# Fitting an antibody Fv to a bacterial N-acetyltransferase

How can one binder satisfy hydrocarbon, charge and exposed backbone at once? This site on a bacterial N-acetyltransferase presents them side by side. Burying its nonpolar surface can pay, but polar groups stripped of water need new partners.

Target sequence: MGKIIDNTIARRFEMDLEGQIVFANYRIDQNILFINYVESPPELRGTGAAGKLMEGIMGIAKERSYKVVPICSYAVSWIRRHEEYQSLLV

Starting Fv: VH: EVQLVQSGAEVKKPGASVKVSCEASGYTFTDDFINWVRQATGQGPEWMGWMFPGTGVTGYAQKFQGRVTLTGDTSISTAYMELSSLRSEDTAVYYCARLEFDAIEGFLVGFDLWGRGTLVTVSS VL: DIVMTQSPSILSASVGDRVTITCRASQTASSELAWYQQKPAEAPKLLIYKASSLQSGVPSRFSGSGSGTEFTLTISSLQPDDFGIYYCQQLGLVSSNFGQGTKVEIK

Structure prediction before any mutation:
């Protein structure tokens, strides 16, 4: 699993996979992590990169004791398919 | 023309519910949040909550939690706000507004597009 | 929730005056602060976003500044069209609260 960088200035989690960046824009408000947008560059589409990022983000939310609100379609669908993380939902 | 068109004025009795519609046109309805704001005469705007049309996910102001329901129908680009258990204090103009989110820069921009408002009057 | 408090509540001014409206947050707030103008019987109109960015179509006499707990809207030379009520707003997904307003009226 690639290392996730918390870019707090751009409010996004980033994962560098072989020189390509997959990222998720977020907001944190009152210990709630909102996942507003997930972007995978064309070179990483179909590789599972966004899913790896989501798994890493859910690990960070658990470590930091955030509850999670998925906003965008990708995040909503991904968490729906991964029941092990649904206890973190608001 | 980019616009939000709201349903007409409503007169309701205490205890009833009201459902206000907000039809979007001229932009991609699923790309931005729809927020609801009310304003009683002589008062400042009061934020009620948001709905993201792309997924139907909502967030509610604590004051309205349990009484307000925000929904959308993407097939007709329309958002709805339903407020239940109405009281005379709920008499206000209700606005829908688009909240632009800049996904590239990662921030909320502002309510850049507003409906004209829907007057809801609650009286015996 | 972050409470936004504006000052002054009422500002009497003449055409040509430089006017300043202050919005104070109850705790440190993000730069996602907006300013709106509202004319009678109309919806608010966005003037400033991100504390200091001018919305398209808004005259350059409007400017915004500030960070943390204090934010300012300035009108460099007040025009007849500028009389009305001004609101600040802290944008958010848990709460998105407006200030109570500042009425700018003819002296």
């Amino acid at each position: 699993m690639g290392k996730i960088i918390d870019n707090t200035i751009a409010r996004r989690f980033e994962m560098d996979l072989e020189g390509q960046i997959v990222f998720a824009n977020y907001r944190i408000d009152q210990n709630i992590l909102f996942i507003n947008y997930v972007e995978s560059p064309p070179e990483l589409r179909g590789t599972g990169a966004a899913g790896k990022l989501m798994e890493g983000i859910m690990g960070i939310a658990k470590e930091r004791s955030y509850k999670v609100v998925p906003i965008c379609s990708y995040a909503v669908s991904w968490i729906r398919r991964h029941e092990e993380y649904q206890s973190l939902l608001v | 023309e980019v616009q939000l068109v709201q349903s007409g004025a409503e007169v309701k009795k205490p205890g009833a519910s009201v459902k206000v519609s907000c039809e979007a046109s001229g932009y991609t309805f699923t790309d931005d949040f729809i927020n609801w704001v009310r304003q009683a005469t002589g008062q400042g705007p009061e934020w009620m909550g948001w709905m993201f049309p792309g997924t139907g996910v909502t967030g509610y102001a604590q004051k309205f939690q349990g009484r307000v329901t925000l929904t959308g129908d993407t097939s007709i680009s329309t958002a709805y706000m339903e407020l239940s258990s109405l009281r005379s204090e709920d008499t206000a103009v209700y606005y829908c507004a688009r909240l632009e989110f800049d996904a590239i820069e990662g921030f909320l921009v502002g309510f850049d597009l507003w409906g004209r408002g829907t007057l809801v009057t609650v009286s015996s | 929730d972050i409470v936004m408090t504006q000052s002054p509540s009422i500002l009497s001014a003449s055409v040509g005056d430089r006017v300043t409206i202050t919005c104070r947050a109850s705790q440190t707030a993000s730069s996602e602060l907006a300013w709106y103008q509202q004319k009678p019987a109309e919806a608010p109109k966005l003037l400033i976003y991100k504390a200091s960015s001018l919305q398209s179509g808004v005259p350059s006499r409007f400017s915004g500044s500030g960070s943390g707990t204090e934010f300012t809207l300035t009108i460099s030379s007040l025009q007849p069209d500028d009389f009305g009520i001004y609101y600040c707003q802290q944008l958010g997904l848990v709460s998105s609260n407006f200030g109570q307003g500042t009425k700018v009226e003819i002296k």

All structures and binding effects here are computed, not measured. HC and LC mark the antibody's heavy and light chains, numbered sequentially along each chain; residues without a chain label belong to the target.

At the start, HC Phe33, Trp50 and Phe52 gather around Ile71 in a target loop, with HC Thr55 alongside. CDR-H3 and the light chain meet strands carrying Arg11, Asn25, Arg27, Asp29 and Phe34. Each variant is made from, and compared with, the incumbent, the best design so far.

## Variant 1

Is binding tighter or looser after HC V57F + HC A103H + LC E32D?

Prediction: Much looser.

In CDR-H2, HC Phe57 packs against Val69, Pro70 and Leu89, where valine only grazed the surface. However, HC Trp50 and Thr55 lose their hold on Ile71. HC His103 trades alanine's contacts with Asn25 and Tyr37 for a hydrogen bond to the Asn36 backbone, and the shorter LC Asp32 pairs with Arg27 but not Arg11. The new contacts apparently cannot repay the losses, though no single change can be blamed.

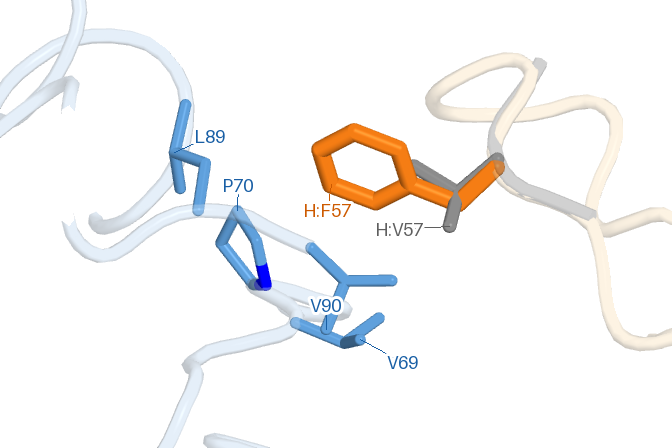
HC V57F near Val69, Pro70, Leu89 and Val90, with the old binder laid onto the new pose (old side chain gray, new orange, target blue). Dashes in these pictures mark polar contacts in a single prediction; the text goes by what most predictions agree on, which may be fewer bonds.

## Variant 2

Does the HC A103G + HC I104R + LC V94A variant still hold the target as well as before?

Prediction: Yes, and even better.

In CDR-H3, HC Gly103 gives up alanine's backbone hydrogen bond to Asn25 and packing on Tyr37. HC Arg104 takes over both, also hydrogen-bonding to Tyr37 and forming a salt bridge with Glu39; isoleucine only brushed Asn25. In CDR-L3, LC Ala94 sits against Asp29 and Gln30 instead of Asp29 and Phe34. New hydrogen bonds join the LC Leu93 backbone to Asp29 and LC Ser95 to Gln30. Smaller residues may let both loops settle, but the credit cannot be divided. All three changes enter the new incumbent.

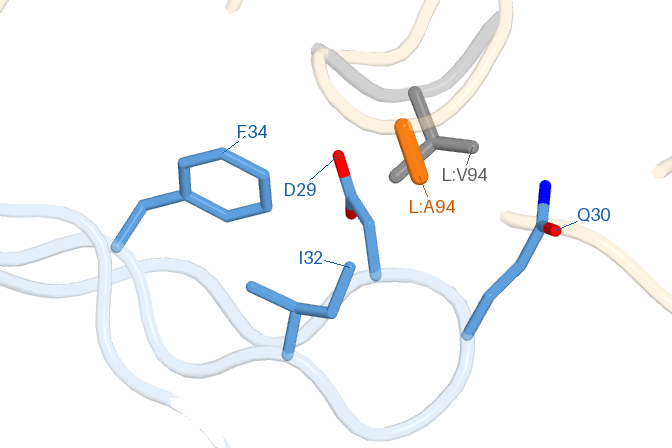
LC V94A beside Asp29, Gln30, Ile32 and Phe34.

## Variant 3

Would you estimate that HC W50Y + HC R104M + LC L93V improves, impairs or maintains binding?

Prediction: Likely impairs it, severely.

The changes shrink the ring against Ile71, remove the charge facing Glu39 and shorten the side chain against Arg27 and Phe34. No reliable bound arrangement emerges, so contacts cannot identify the cause.

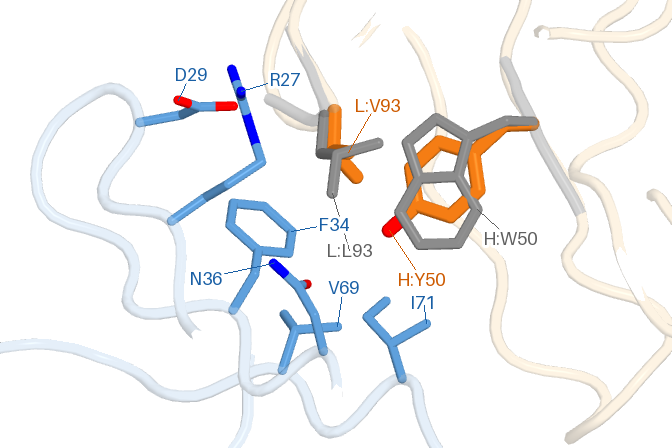
LC L93V + HC W50Y laid onto the incumbent's pose, with Arg27, Asp29, Phe34, Asn36, Val69 and Ile71.

## Variant 4

Is HC T55S a stronger binder than the incumbent?

Prediction: No, far weaker.

Serine preserves this CDR-H2 position's hydrogen bond to the Ile71 backbone but loses the packing against Cys72, Ser73 and Val76. Threonine differs only by a methyl group, which probably fills the space where the target's loop meets its helix.

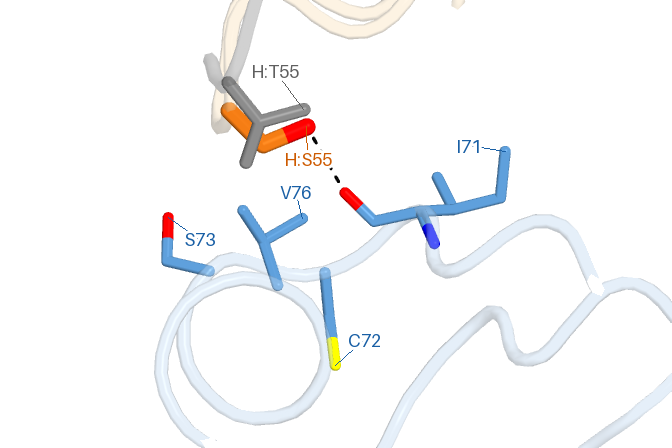
HC T55S beside Ile71, Cys72, Ser73 and Val76.

## Variant 5

Does HC R104Q + HC F107W + LC L93F leave binding unchanged?

Prediction: No, it falls sharply.

HC Gln104 loses arginine's contacts with Tyr37 and Glu39 and only skims Asn25. HC Trp107 remains peripheral, near Arg11. LC Phe93 retains leucine's partners, but LC Ser95 releases Gln30. Lost polar contacts or added bulk could be responsible.

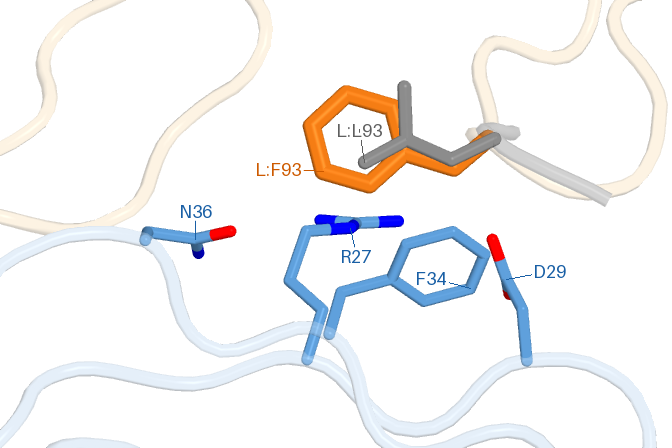
LC L93F beside Arg27, Asp29, Phe34 and Asn36.

## Variant 6

Does HC V57S give tighter or looser binding?

Prediction: Much looser.

Valine lies lightly against Val69, Pro70, Ile71 and Val76. Serine adds a hydrogen bond to the Pro70 backbone, and HC Trp50 gains packing on Val69, so contacts alone do not explain the result. Shedding water from a hydroxyl in these nonpolar surroundings may cost more than the bond returns.

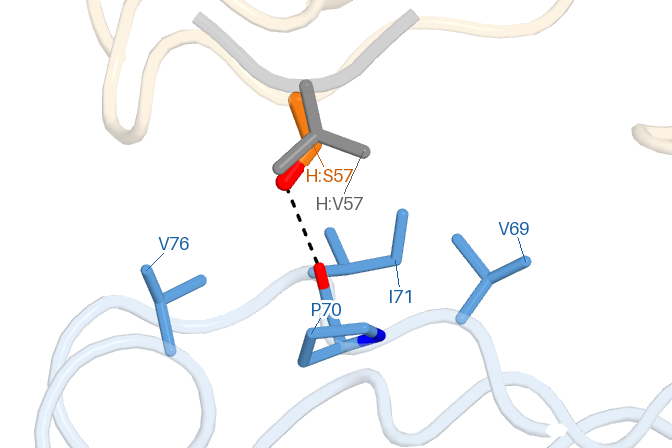
HC V57S beside Val69, Pro70, Ile71 and Val76.

## Variant 7

With HC R104I, does the antibody hold on as well as before?

Prediction: Yes, about as well.

Restoring isoleucine removes the Glu39 salt bridge and the Tyr37 contacts, while the backbone hydrogen bond to Asn25 survives. Arginine's side chain therefore seems to add little, perhaps because water competes for its partners. The incumbent keeps HC Arg104.

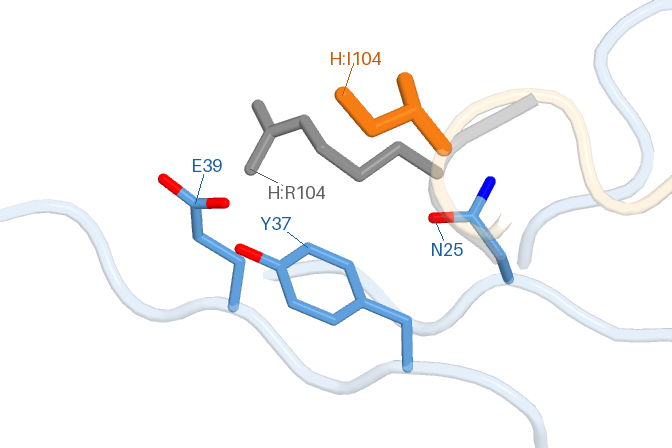
HC R104I beside Asn25, Tyr37 and Glu39.

## Variant 8

Should LC A94L improve, impair or maintain binding?

Prediction: Likely impairs it.

Leucine touches Asp29 and Gln30 just as alanine does, but the LC Leu93 backbone loses its bond to Asp29, and HC Arg104 loses its hydrogen bonds to Asn25 and Tyr37. Extra bulk against this polar stretch may nudge both loops out of position.

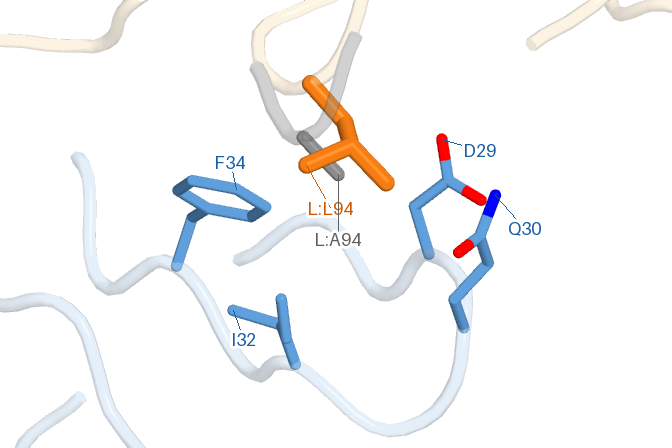
LC A94L beside Asp29, Gln30, Ile32 and Phe34.

## Variant 9

Does HC V57Y + HC L108D + LC A94M bind more strongly than the incumbent?

Prediction: No, far more weakly.

The side chains near Pro70 and Gln30 grow, and a carboxylate replaces the CDR-H3 leucine that packs against Arg27. Aspartate could in principle pair with that arginine, but the complex has no dependable pose from which to judge any change.

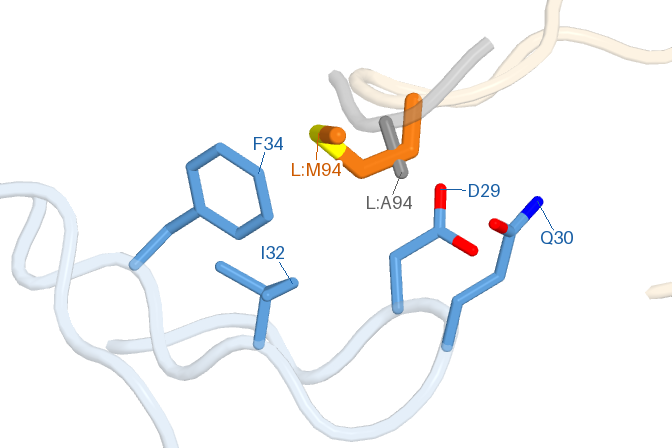
LC A94M with Asp29, Gln30, Ile32 and Phe34.

## Variant 10

Is binding unchanged by HC F33V + HC F107N + LC L93Y?

Prediction: No, it drops steeply.

HC Val33 in CDR-H1 still touches Ile71, HC Asn107 hardly meets Arg11, and LC Tyr93 adds packing and a hydrogen bond at Asn36. But the antibody shifts, and HC Thr55 loses Ile71, Cys72 and Ser73. Given variant 4, that displacement is a plausible cost, whichever change causes it.

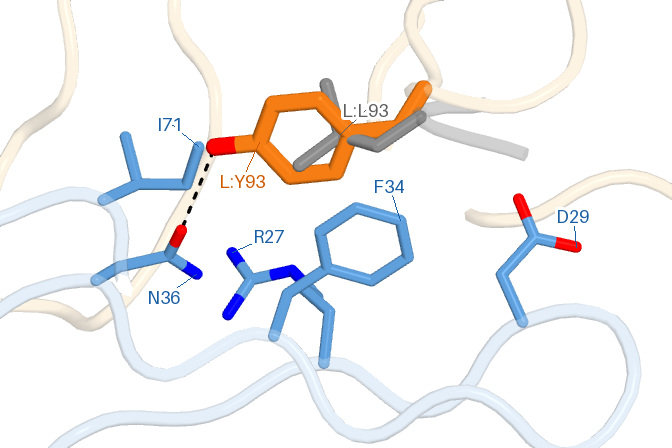
LC L93Y beside Arg27, Asp29, Phe34, Asn36 and Ile71.

## Variant 11

Tighter or looser binding after HC G103F + HC F107L + LC E32Q?

Prediction: Looser.

Unlike glycine, HC Phe103 packs on Asn36 and Ile71 and bonds through its backbone to Asn25. HC Leu107 makes no lasting contact. In CDR-L1, neutral LC Gln32 forfeits glutamate's salt bridges to Arg11 and Arg27, and LC Leu93 slips off Arg27. Losing the charge pairing may outweigh the new packing, though it is not tested alone.

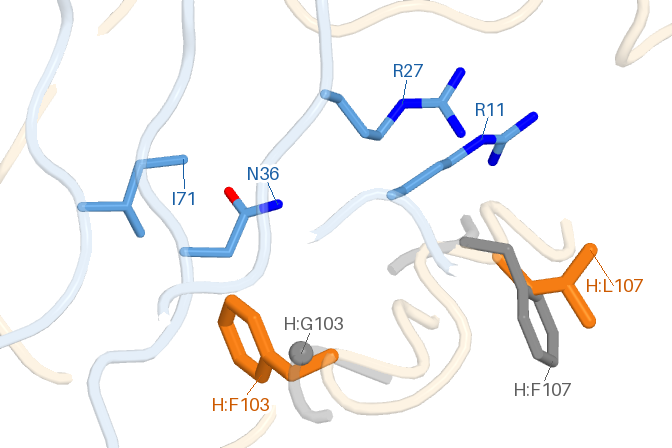
HC G103F + HC F107L with Arg11, Arg27, Asn36 and Ile71.

## Variant 12

Does HC T55Y + LC G92H + LC A94K hold the target as well as the incumbent does?

Prediction: No, far less well.

Each change enlarges a small residue: the threonine beside Cys72, the glycine skirting Arg27 and Asp29, and the alanine against Gln30. Crowding is plausible, but the pose is too uncertain to show it.

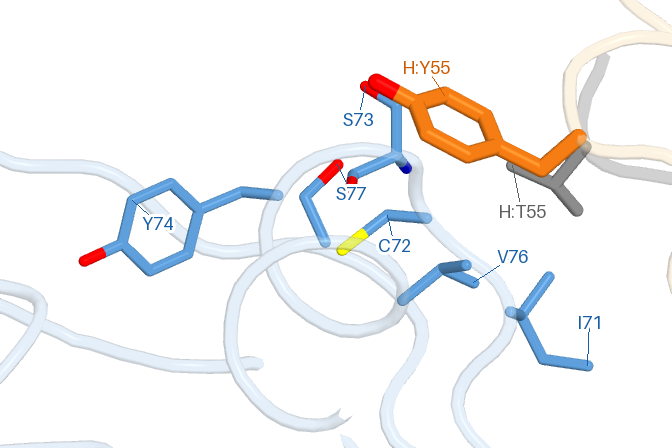
HC T55Y laid onto the incumbent's pose, with Ile71, Cys72, Ser73, Tyr74, Val76 and Ser77.

## Variant 13

What is your estimate for HC T55M: improved, impaired or maintained binding?

Prediction: Likely impaired, and greatly.

Methionine cannot make threonine's hydroxyl bond to the Ile71 backbone, and instead reaches Pro70, Val76, Ile79, Arg80 and Leu89. The antibody shifts, separating HC Trp50 from Ile71, LC Glu32 from Arg11 and LC Leu93 from Arg27. Together with serine's result, this suggests that the position needs both a hydroxyl and a compact, branched shape.

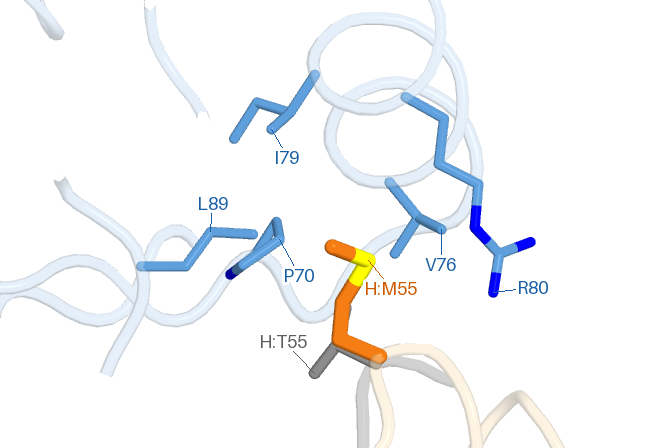
HC T55M with Pro70, Val76, Ile79, Arg80 and Leu89, the old binder laid onto the new pose.

## Variant 14

Is HC R104Y + LC L93I + LC S95Y a stronger binder than the incumbent?

Prediction: No, much weaker.

Aromatic rings replace the arginine facing Glu39 and the serine bonded to Gln30, while the side chain against Phe34 branches closer to its backbone. Without a trustworthy pose, these effects cannot be separated.

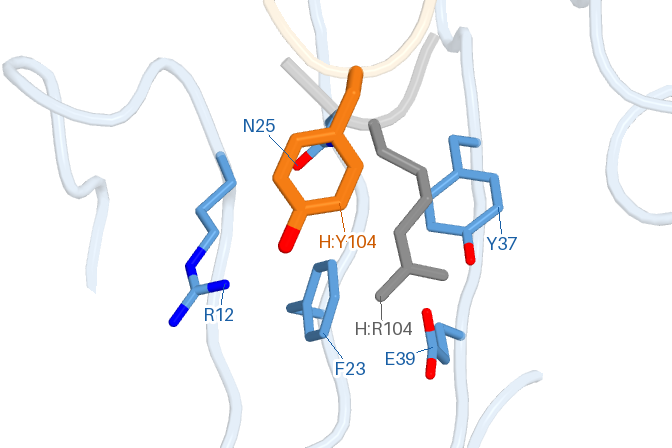
HC R104Y with Arg12, Phe23, Asn25, Tyr37 and Glu39.

## Variant 15

Does HC R104W leave binding unchanged?

Prediction: No, it goes down.

Tryptophan packs on Phe23 and Tyr37 and keeps the backbone bond to Asn25, but gives up the Glu39 salt bridge and the Tyr37 hydrogen bond. Isoleucine loses those too without a predicted penalty, so the large, rigid ring is the likelier problem, although the contacts do not show why.

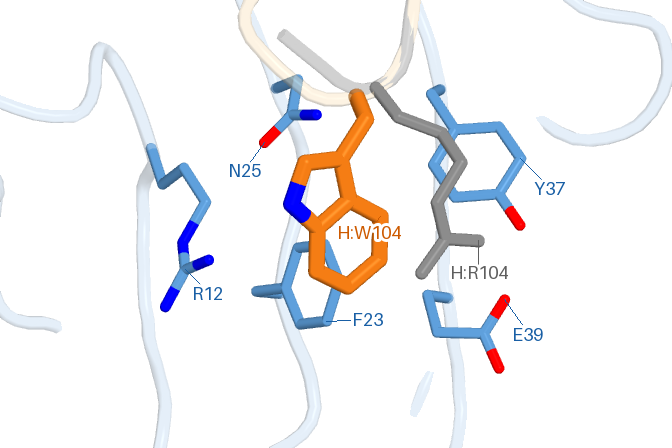
HC R104W beside Arg12, Phe23, Asn25, Tyr37 and Glu39.

## Variant 16

Is binding tighter or looser with LC L93F alone?

Prediction: Much looser.

Phenylalanine retains leucine's contacts with Arg27, Asp29 and Phe34 and adds packing on Asp29, while HC Trp50 gains Phe34. However, LC Glu32 loses its salt bridge to Arg11. The ring may fit poorly enough to disturb its neighbors, and could by itself account for variant 5.

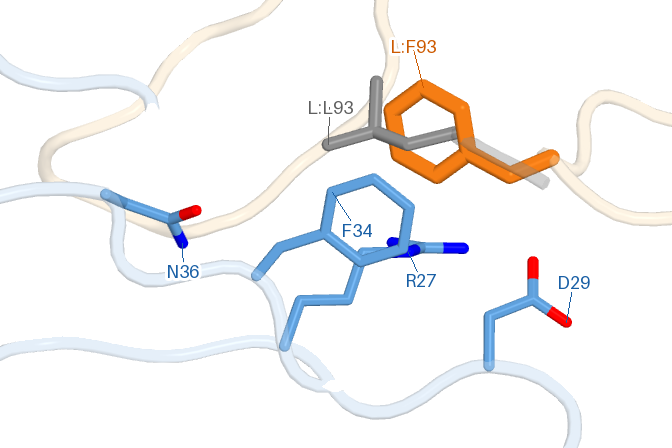
LC L93F with Arg27, Asp29, Phe34 and Asn36.

## Variant 17

Does the HC F107V variant still hold on as well as before?

Prediction: Yes, and better.

Both side chains make only glancing contact with Arg11 and Arg27, so direct contacts do not explain the gain. Valine's compact, branched shape may help CDR-H3 adopt a suitable conformation. This variant becomes the incumbent.

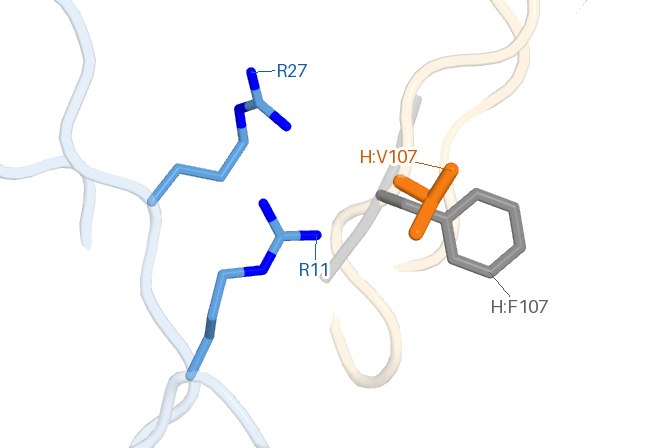
HC F107V beside Arg11 and Arg27.

## What this target wants

The best design is variant 17, carrying HC A103G + HC I104R + HC F107V + LC V94A. It is predicted to bind far better than the starting Fv, with a confidently modelled interface.

Final Fv: VH: EVQLVQSGAEVKKPGASVKVSCEASGYTFTDDFINWVRQATGQGPEWMGWMFPGTGVTGYAQKFQGRVTLTGDTSISTAYMELSSLRSEDTAVYYCARLEFDGREGVLVGFDLWGRGTLVTVSS VL: DIVMTQSPSILSASVGDRVTITCRASQTASSELAWYQQKPAEAPKLLIYKASSLQSGVPSRFSGSGSGTEFTLTISSLQPDDFGIYYCQQLGLASSNFGQGTKVEIK

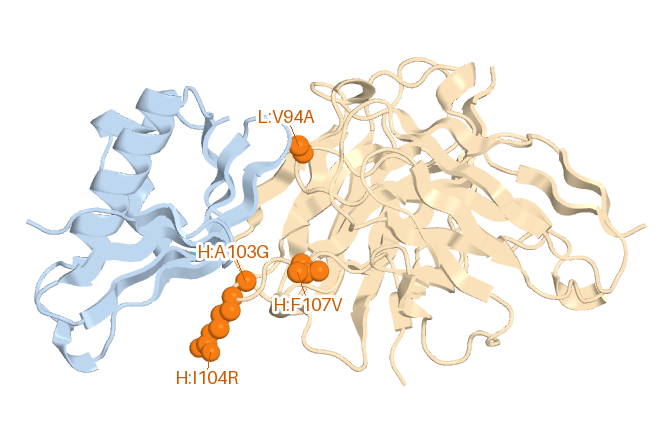
The whole final complex, with the target pale blue, the binder pale orange and side chains that differ from the start as orange spheres.

Around Ile71, the predictions favor an aromatic cluster of HC Phe33, Trp50, Phe52 and Phe101. Beside it, HC Thr55 supplies a hydroxyl for the target's backbone and a methyl for packing, while HC 57 does best as a small nonpolar valine.

Along the strands, the favored design pairs acidic LC Glu32 with Arg27, packs HC Leu108 and LC Leu93 against that arginine, and rests LC Leu93 on Phe34. Backbone hydrogen bonds join HC 104 to Asn25, HC Gly106 to Arg11 and Arg27, and LC Leu93 to Asp29, while LC Ser95 bonds to Gln30. Small side chains suit LC 94 and HC 103, valine suits HC 107, and HC 104 accepts arginine or isoleucine.

The predictions argue against aromatic bulk at LC 93, tryptophan at HC 104, a larger residue at LC 94, serine at HC 57, and trimming or lengthening HC Thr55. Above all, they disfavor adding contacts in one place at the cost of the fit around Ile71 and Arg27.